Our target is a bacterial toxin of the VapC family, from a type II toxin-antitoxin system. The site we're looking at is built from several helices and their neighbouring loops, and it mixes hydrophobic, polar and charged side chains.

Here is the target sequence: MLYIDTSVLLVYTLTQTVERERYRPTAEFFAHVASGALAAATSFYALHEVHVFALNSAPDFSVGAAYGRAALVQILSLPLQLFPLLSRVERRRHAARFASLRDSSDLPHAVAAAIHGCEAIVTYDSHFDAVSTVLPCRRPEDFLAQLPRG

The binder is a nanobody of 125 residues, which starts out as: QVQLQESGGGLVQAGGSLRLSCAASGRTFGPAAMGWFRQAPGKEREFVATILAILGVTYYTDSVKGRFTISRDNAKNTVYLQMNSLKPDDTAVYYCAAAKSVRNGYNLPSRYDYWGQGTQVTVSS

The predicted pose of the binder on its target:
């Protein structure tokens, strides 16, 4: 099972016009998630971050809210597993495994991926490179070359 | 923290063109908006152009519409300002800026959280 972080979800749903080179492999990756060829998950942390990004990226609140709702509908239409919020105990217990993360907002994603047994984090965020020895970090395109045909 | 570095300024004759670049480092998702402001000697810093992360929506001040084009490449964390048909009145220090939110507007310096050091553009007659 692959954990999909916020950066990949944003390319898929909201930022494709400024991320054109990334959008093509991201769209193909999600086509394989939709078909069941790739088993994938995300978390309520990622959904929240997508929604907040949409609200912050439009000067009119109602326009930003509409973009955010549309993005979440698109994500929730995929056959993704959705991991719940972490308890305070889970966050504290596992934080040391990912102490090399420079951005504390990345920690819940890494911990959620690890405790639910994900085999990799799929991300465009190079900050996750710092923890690749604990949990592999890959780009969407890395899985397209390795897909079995059938 | 986002750090911004401009390049591409210089001296050019009226009617000429320049392309400014602004490389951003830091945050993963990038800012909600990246844009350009300019300040001529003795004047207040004024809005030139901005581009939003969603849909690539752009805004320009009236005096540059049709001559300047803003674009953004989040994969390279870079924003560009293509300046064509330059006039002496375009002479200024050009600043790259980034905003975490545009909810309260996009065309005032106070709405931008991060600033570059500026690059000089001089248009001779």
């Amino acid at each position: 099972m692959l954990y999909i972080d916020t950066s990949v979800l944003l390319v898929y749903t909201l930022t494709q016009t400024v991320e054109r080179e990334r959008y093509r492999p991201t769209a193909e990756f999600f086509a394989h998630v939709a078909s069941g060829a790739l088993a994938a998950a995300t978390s309520f942390y990622a959904l929240h971050e997508v929604h907040v990004f949409a609200l912050n990226s439009a000067p009119d609140f109602s326009v930003g809210a509409a973009y955010g709702r549309a993005a979440l509908v698109q994500i929730l239409s995929l056959p993704l597993q959705l991991f719940p919020l972490l308890s305070r105990v889970e966050r504290r217990r596992h934080a040391a495994r990912f102490a090399s993360l420079r951005d504390s907002s990345d920690l819940p994603h890494a911990v959620a991926a690890a405790i639910h047994g994900c085999e990799a984090i799929v991300t465009y965020d190079s900050h996750f490179d710092a923890v690749s020895t604990v949990l592999p970090c890959r780009r969407p395109e890395d899985f397209l070359a390795q897909l079995p045909r059938g | 923290q986002v750090q911004l570095q401009e390049s591409g300024g210089g001296l050019v004759q009226a009617g000429g063109s320049l392309r400014l670049s602004c490389a951003a480092s830091g945050r993963t998702f990038g800012p909600a908006a990246m844009g350009w402001f300019r300040q001529a000697p003795g004047k207040e810093r004024e809005f030139v152009a901005t581009i939003l992360a969603i849909l690539g929506v752009t805004y320009y001040t009236d005096s540059v519409k049709g001559r300047f084009t803003i674009s953004r490449d989040n994969a390279k964390n870079t924003v560009y300002l293509q300046m064509n048909s330059l006039k002496p009145d375009d002479t200024a220090v050009y600043y790259c800026a980034a905003a975490k939110s545009v909810r309260n507007g996009y065309n005032l310096p106070s709405r931008y959280d991060y600033w570059g050091q500026g690059t000089q553009v001089t248009v001779s007659s």

No experiment stands behind what follows: the structures and the binding outcomes are all predictions.

At the start, the binder's CDR1 loop lies against target Leu10, Phe53 and Asp125. CDR2 meets target Leu14, Thr17 and Tyr67, and CDR3 runs along target Leu55 to Pro59. Each mutant is made from the running best and compared with it.

We begin with glycine 30 to arginine, in CDR1. The predicted hold on the target: much tighter. The glycine only grazes target Phe53, whereas the arginine lies against target Ser7, Leu10 and Phe53 and forms a salt bridge with Glu19. A long side chain with a charged tip offers both packing and charge pairing, which apparently outweigh having the target's positive Arg22 nearby. We carry this edit forward.

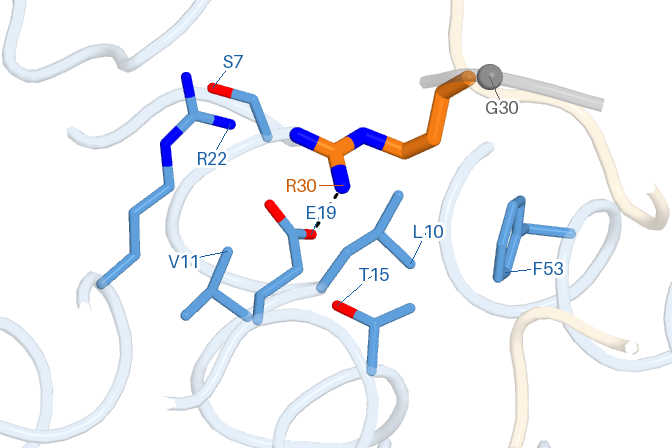
Glycine 30 (gray) to arginine (orange), with target residues in blue, including Leu10, Glu19, Arg22 and Phe53. These views use one predicted model apiece and draw its polar contacts as dashes; only those that persist from model to model count as bonds in the text.

If I had to sum up the prediction for isoleucine 54 to tyrosine, it'd be much worse. This CDR2 isoleucine nestles among target Leu14, Ala54, Ser57 and Tyr67. With tyrosine, the binder can't be placed reliably, so I can only infer that this largely hydrophobic niche doesn't suit a big ring with a polar tip.

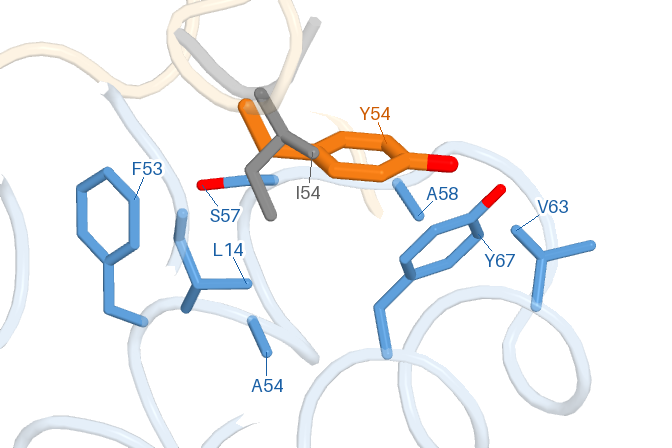
Isoleucine 54 to tyrosine, with target Leu14, Ala54, Ser57 and Tyr67.

Introduced into the running best, leucine 52 to phenylalanine produces a large loss in predicted binding. The leucine, also in CDR2, just brushes target Val18, Ser57 and Pro59, and the mutant has no trustworthy bound structure. Such light contacts don't explain the loss, though the ring may disturb the loop's shape.

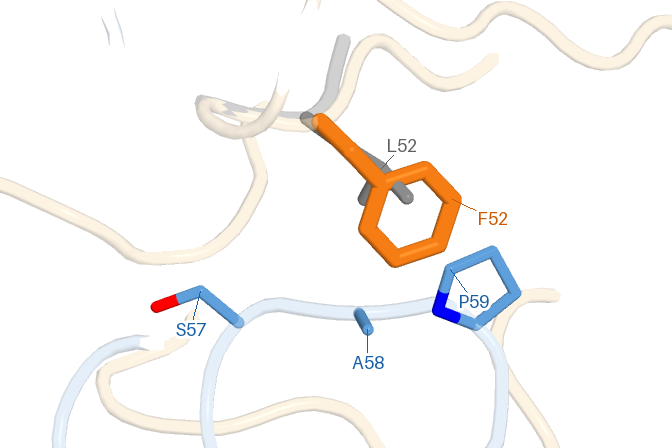
Leucine 52 to phenylalanine, with target Ser57, Ala58 and Pro59.

What lysine 100 to glutamine does, basically, is reduce predicted binding. Both residues at this CDR3 position make only glancing contact with target Asn56, so the contacts don't tell us why. Losing the positive charge might matter.

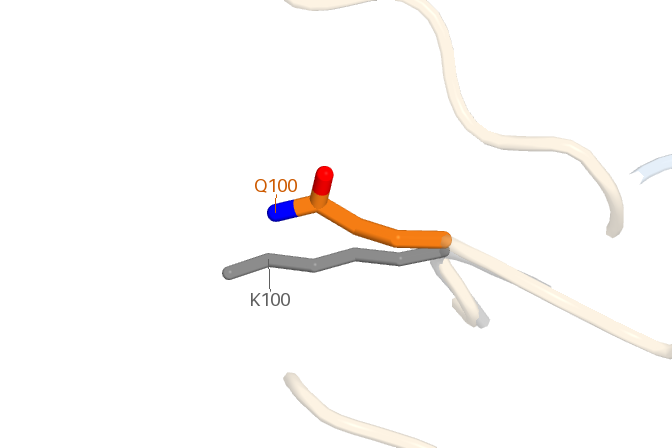
Lysine 100 to glutamine, with no target residue near enough to draw.

If we change leucine 55 to tryptophan, the binder is expected to bind much worse. This CDR2 leucine rests on target Tyr67, while its backbone hydrogen-bonds to target Thr17. The mutant's placement is uncertain, perhaps because the bulky indole can't fit while the backbone stays that close.

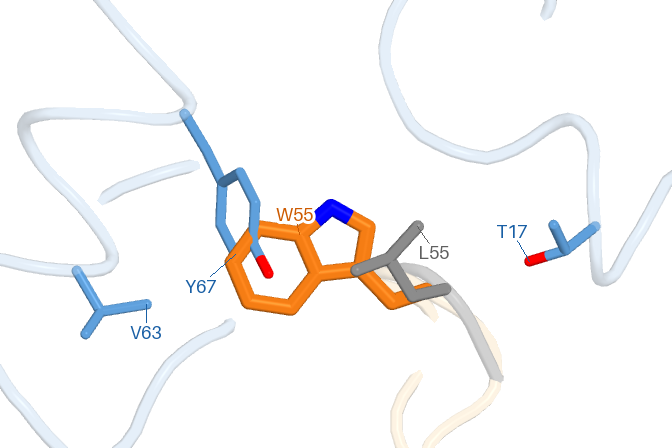
Leucine 55 to tryptophan, laid onto the earlier design's pose, with target Thr17, Val63 and Tyr67.

Now two edits together: proline 31 to lysine and isoleucine 54 to tyrosine. The modelled hold on the target: much looser. The CDR1 proline skims target Phe53, the isoleucine occupies its niche by target Leu14 and Tyr67, and the double mutant gives no dependable complex. The tyrosine was damaging alone, so we can't judge the lysine from this.

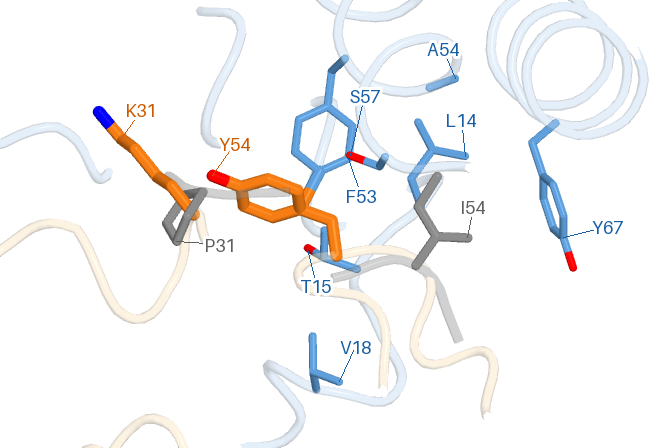
Proline 31 to lysine and isoleucine 54 to tyrosine, with target Leu14, Phe53 and Tyr67.

Summed up briefly, arginine 30 to phenylalanine is predicted to be far worse. The ring keeps contact with target Phe53 and touches Thr15 and Glu19, but gives up target Ser7, Leu10 and the salt bridge. Since arginine beats both glycine and phenylalanine, I infer that its charge and reach matter more than bulk alone.

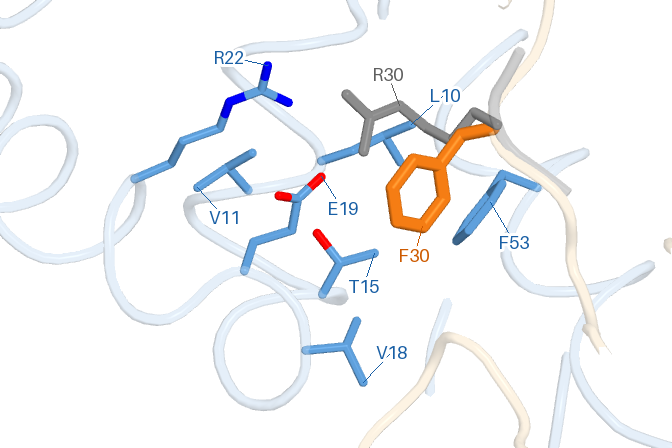
Arginine 30 to phenylalanine, with target Thr15, Glu19 and Phe53.

Introduced together, arginine 103 to tryptophan and tyrosine 106 to phenylalanine produce a large loss in computed binding. In the running best's CDR3, the arginine hydrogen-bonds to target Asn56 and the tyrosine leans on target Pro59. The edits remove a charge and a hydroxyl, but the mutant can't be positioned with confidence, and we can't divide the blame.

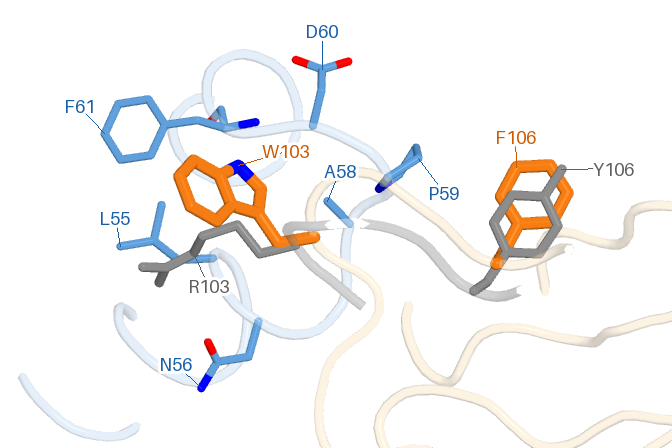
Arginine 103 to tryptophan and tyrosine 106 to phenylalanine, with target Asn56, Pro59 and Phe61.

What glycine 56 to alanine does is boost predicted binding. The glycine's backbone, in CDR2, hydrogen-bonds to target Thr17. The alanine only brushes target Thr17 and Val18, and binder Ile54 loses contact with target Ala54. The contacts don't account for the gain, though alanine may steady the loop by restricting its backbone. This becomes the running best.

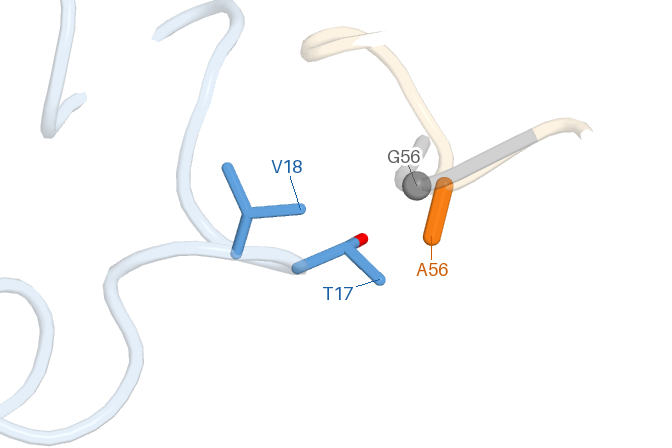
Glycine 56 to alanine, with target Thr17 and Val18.

If we change leucine 55 to glycine, the binder is predicted to bind about equally well. Packing against target Tyr67 gives way to faint contact with target Leu14 and Thr17. Elsewhere, binder Thr28 gains packing and a backbone hydrogen bond with target His127, while binder Arg30 leaves target Leu10. The leucine side chain seems dispensable, but the running best stays as it is.

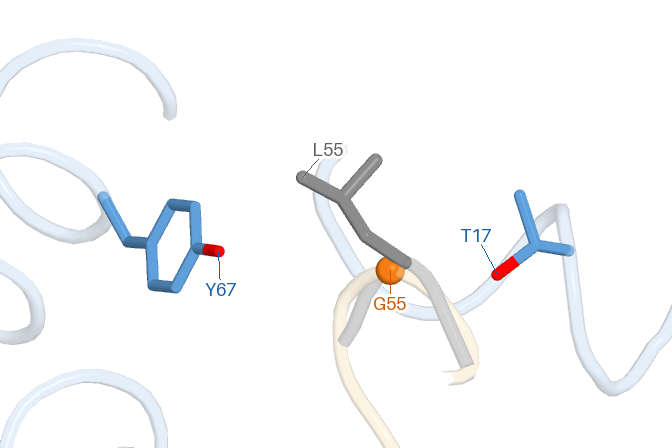
Leucine 55 to glycine, with target Thr17 and Tyr67.

Over in CDR1, the edit is threonine 28 to asparagine. The computed hold: neither tighter nor looser. Both residues sit against target Asp125, and the asparagine adds hydrogen bonds to target Asp106 and His127, along with packing against that histidine. Those bonds may only repay the cost of shedding water. We keep the threonine.

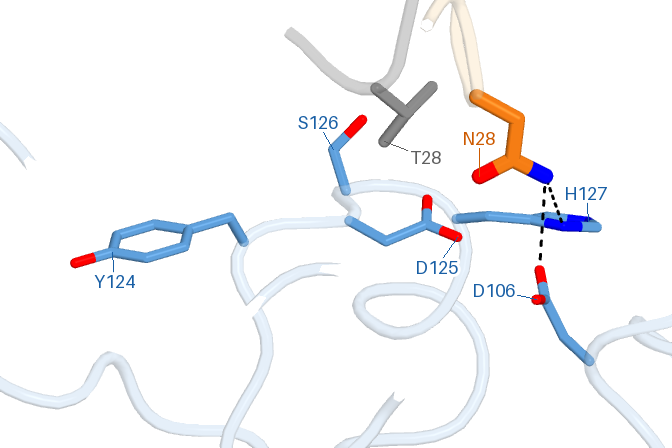
Threonine 28 to asparagine, with target Asp106, Asp125 and His127.

My summary of the prediction for valine 102 to leucine would be much worse. This CDR3 valine makes a backbone-to-backbone hydrogen bond with target Asn56 and fits against target Ser57 and Ala58. With leucine, no convincing complex emerges. A short, beta-branched side chain probably suits that close backbone pairing better.

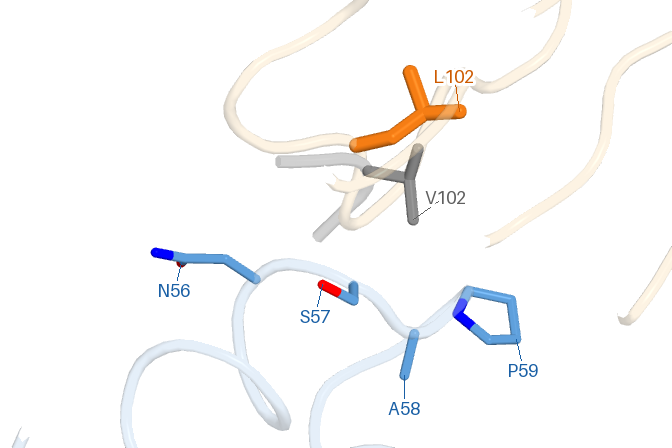
Valine 102 to leucine, with target Asn56, Ser57, Ala58 and Pro59.

Put into the running best, arginine 103 to methionine produces a large loss in modelled binding. The hydrogen bond to target Asn56 is exchanged for packing against target Asp60 and Phe61. Other contacts appear, including a backbone bond from binder Asn104 to target Pro59, but binder Arg30 loses target Ser7 and Leu10, and binder Ile54 loses target Phe53. The binder seems to shift at the expense of more valuable contacts.

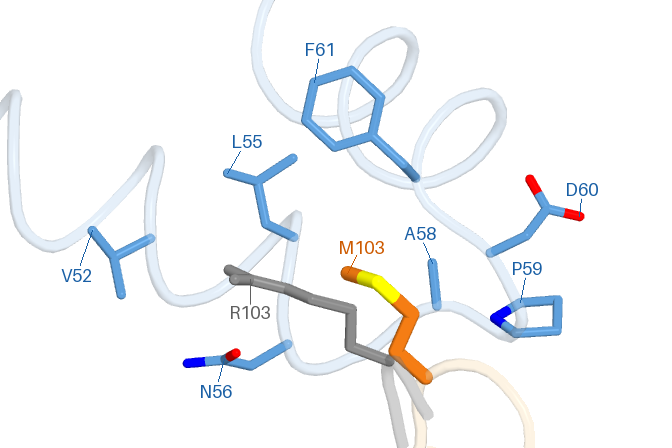
Arginine 103 to methionine, with target Asn56, Asp60 and Phe61.

What leucine 52 to phenylalanine does, now with binder Ala56 in place, is sharply reduce predicted binding. Once more, light contacts with target Val18, Ser57 and Pro59 give way to an uncertain placement. The repeat suggests that the ring itself is poorly tolerated here.

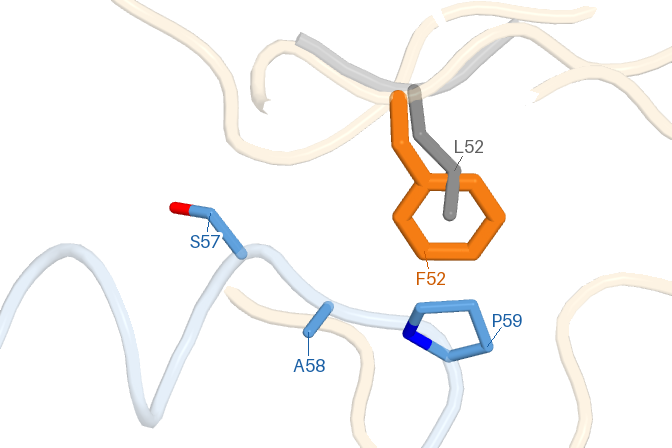
Leucine 52 to phenylalanine, beside target Ser57, Ala58 and Pro59.

If we change arginine 27 to leucine, the binder is expected to bind worse. This CDR1 arginine sits near target Arg22, so you might expect relief from repulsion. But the leucine finds no lasting contact, and binder Arg30 loses target Ser7. Perhaps the positive charge is useful on balance, given the site's acidic residues.

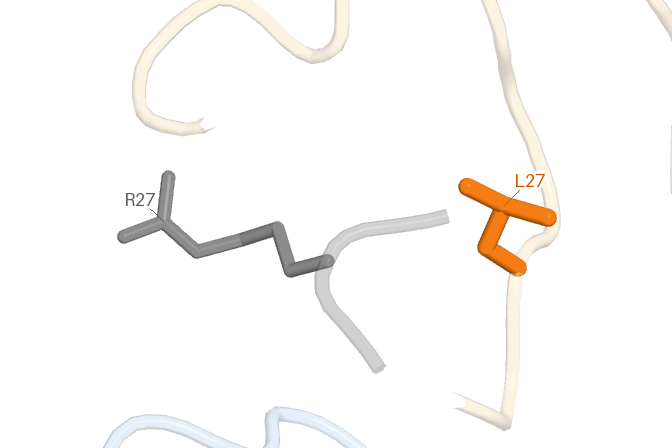
Arginine 27 to leucine, with the old binder laid onto the new pose and no target residue near enough to draw.

Next, proline 31 to leucine. The predicted hold on the target: tighter. Either residue only grazes target Phe53, but the rest of CDR1 rearranges. Binder Arg27 gains salt bridges to target Asp106 and Asp125, binder Phe29 picks up target Ser7, and binder Arg30 lets go of target Ser7 and Leu10. Removing the rigid proline plausibly frees the loop to reach those aspartates. We keep this edit.

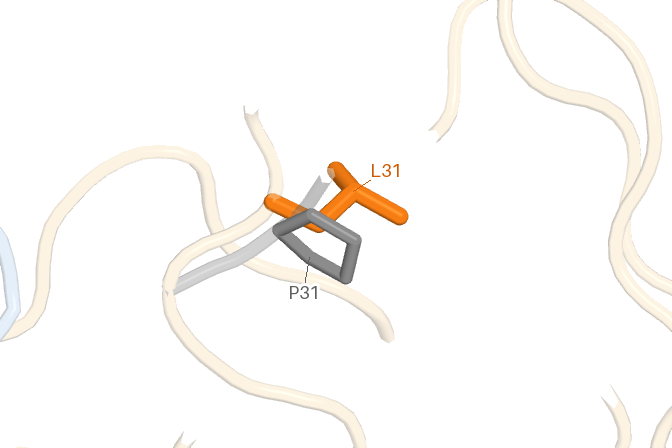
Proline 31 to leucine, with no target residue within drawing distance.

In a word, the prediction for phenylalanine 29 to leucine together with leucine 55 to glycine is better. Binder position 29 moves from target Ser7, Leu10 and Asp125 to target Glu19 and Tyr124, and binder Arg30 gains target Thr6. The glycine gives up target Tyr67 but keeps the backbone bond to Thr17. It was neutral earlier, which hints at a role for binder Leu29, but the background has changed, so the credit belongs to the pair. Both are carried forward.

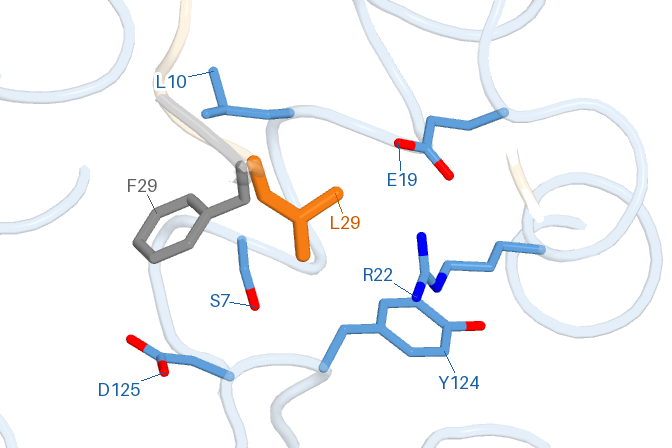
Phenylalanine 29 to leucine, with target Ser7, Leu10, Glu19, Tyr124 and Asp125.

That mutant is our overall best, and it is predicted to bind far better than the start, with a confidently modelled interface. It carries Leu29, Arg30, Leu31, Gly55 and Ala56.

Its sequence is: QVQLQESGGGLVQAGGSLRLSCAASGRTLRLAAMGWFRQAPGKEREFVATILAIGAVTYYTDSVKGRFTISRDNAKNTVYLQMNSLKPDDTAVYYCAAAKSVRNGYNLPSRYDYWGQGTQVTVSS

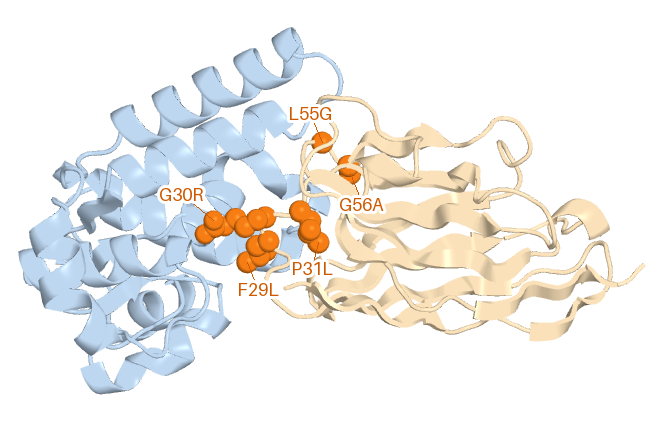
The whole final complex, with the target pale blue, the binder pale orange and the side chains that differ from the start as orange spheres.

So what does this target want from a binder? In CDR1, the predictions favor long, positive side chains. In the final model, binder Arg27 pairs with target Asp103, Asp106 and Asp125, and binder Arg30 now pairs with target Glu49, while the binder's framework Arg72 takes target Glu19. They also favor leucine over proline at binder position 31, and leucine at 29 when it comes with glycine at 55.

In CDR2, they favor isoleucine at 54 against target Leu14, Phe53 and Tyr67, with small residues at 55 and 56 whose backbones bond to target Thr17. In CDR3, they favor a compact valine at 102 beside target Asn56, and keeping the binder's positive Lys100 and Arg103.

What they advise against is aromatic bulk at binder positions 52, 54 and 55, a longer side chain at 102, and trading the arginines at 27, 30 or 103 for hydrophobic residues.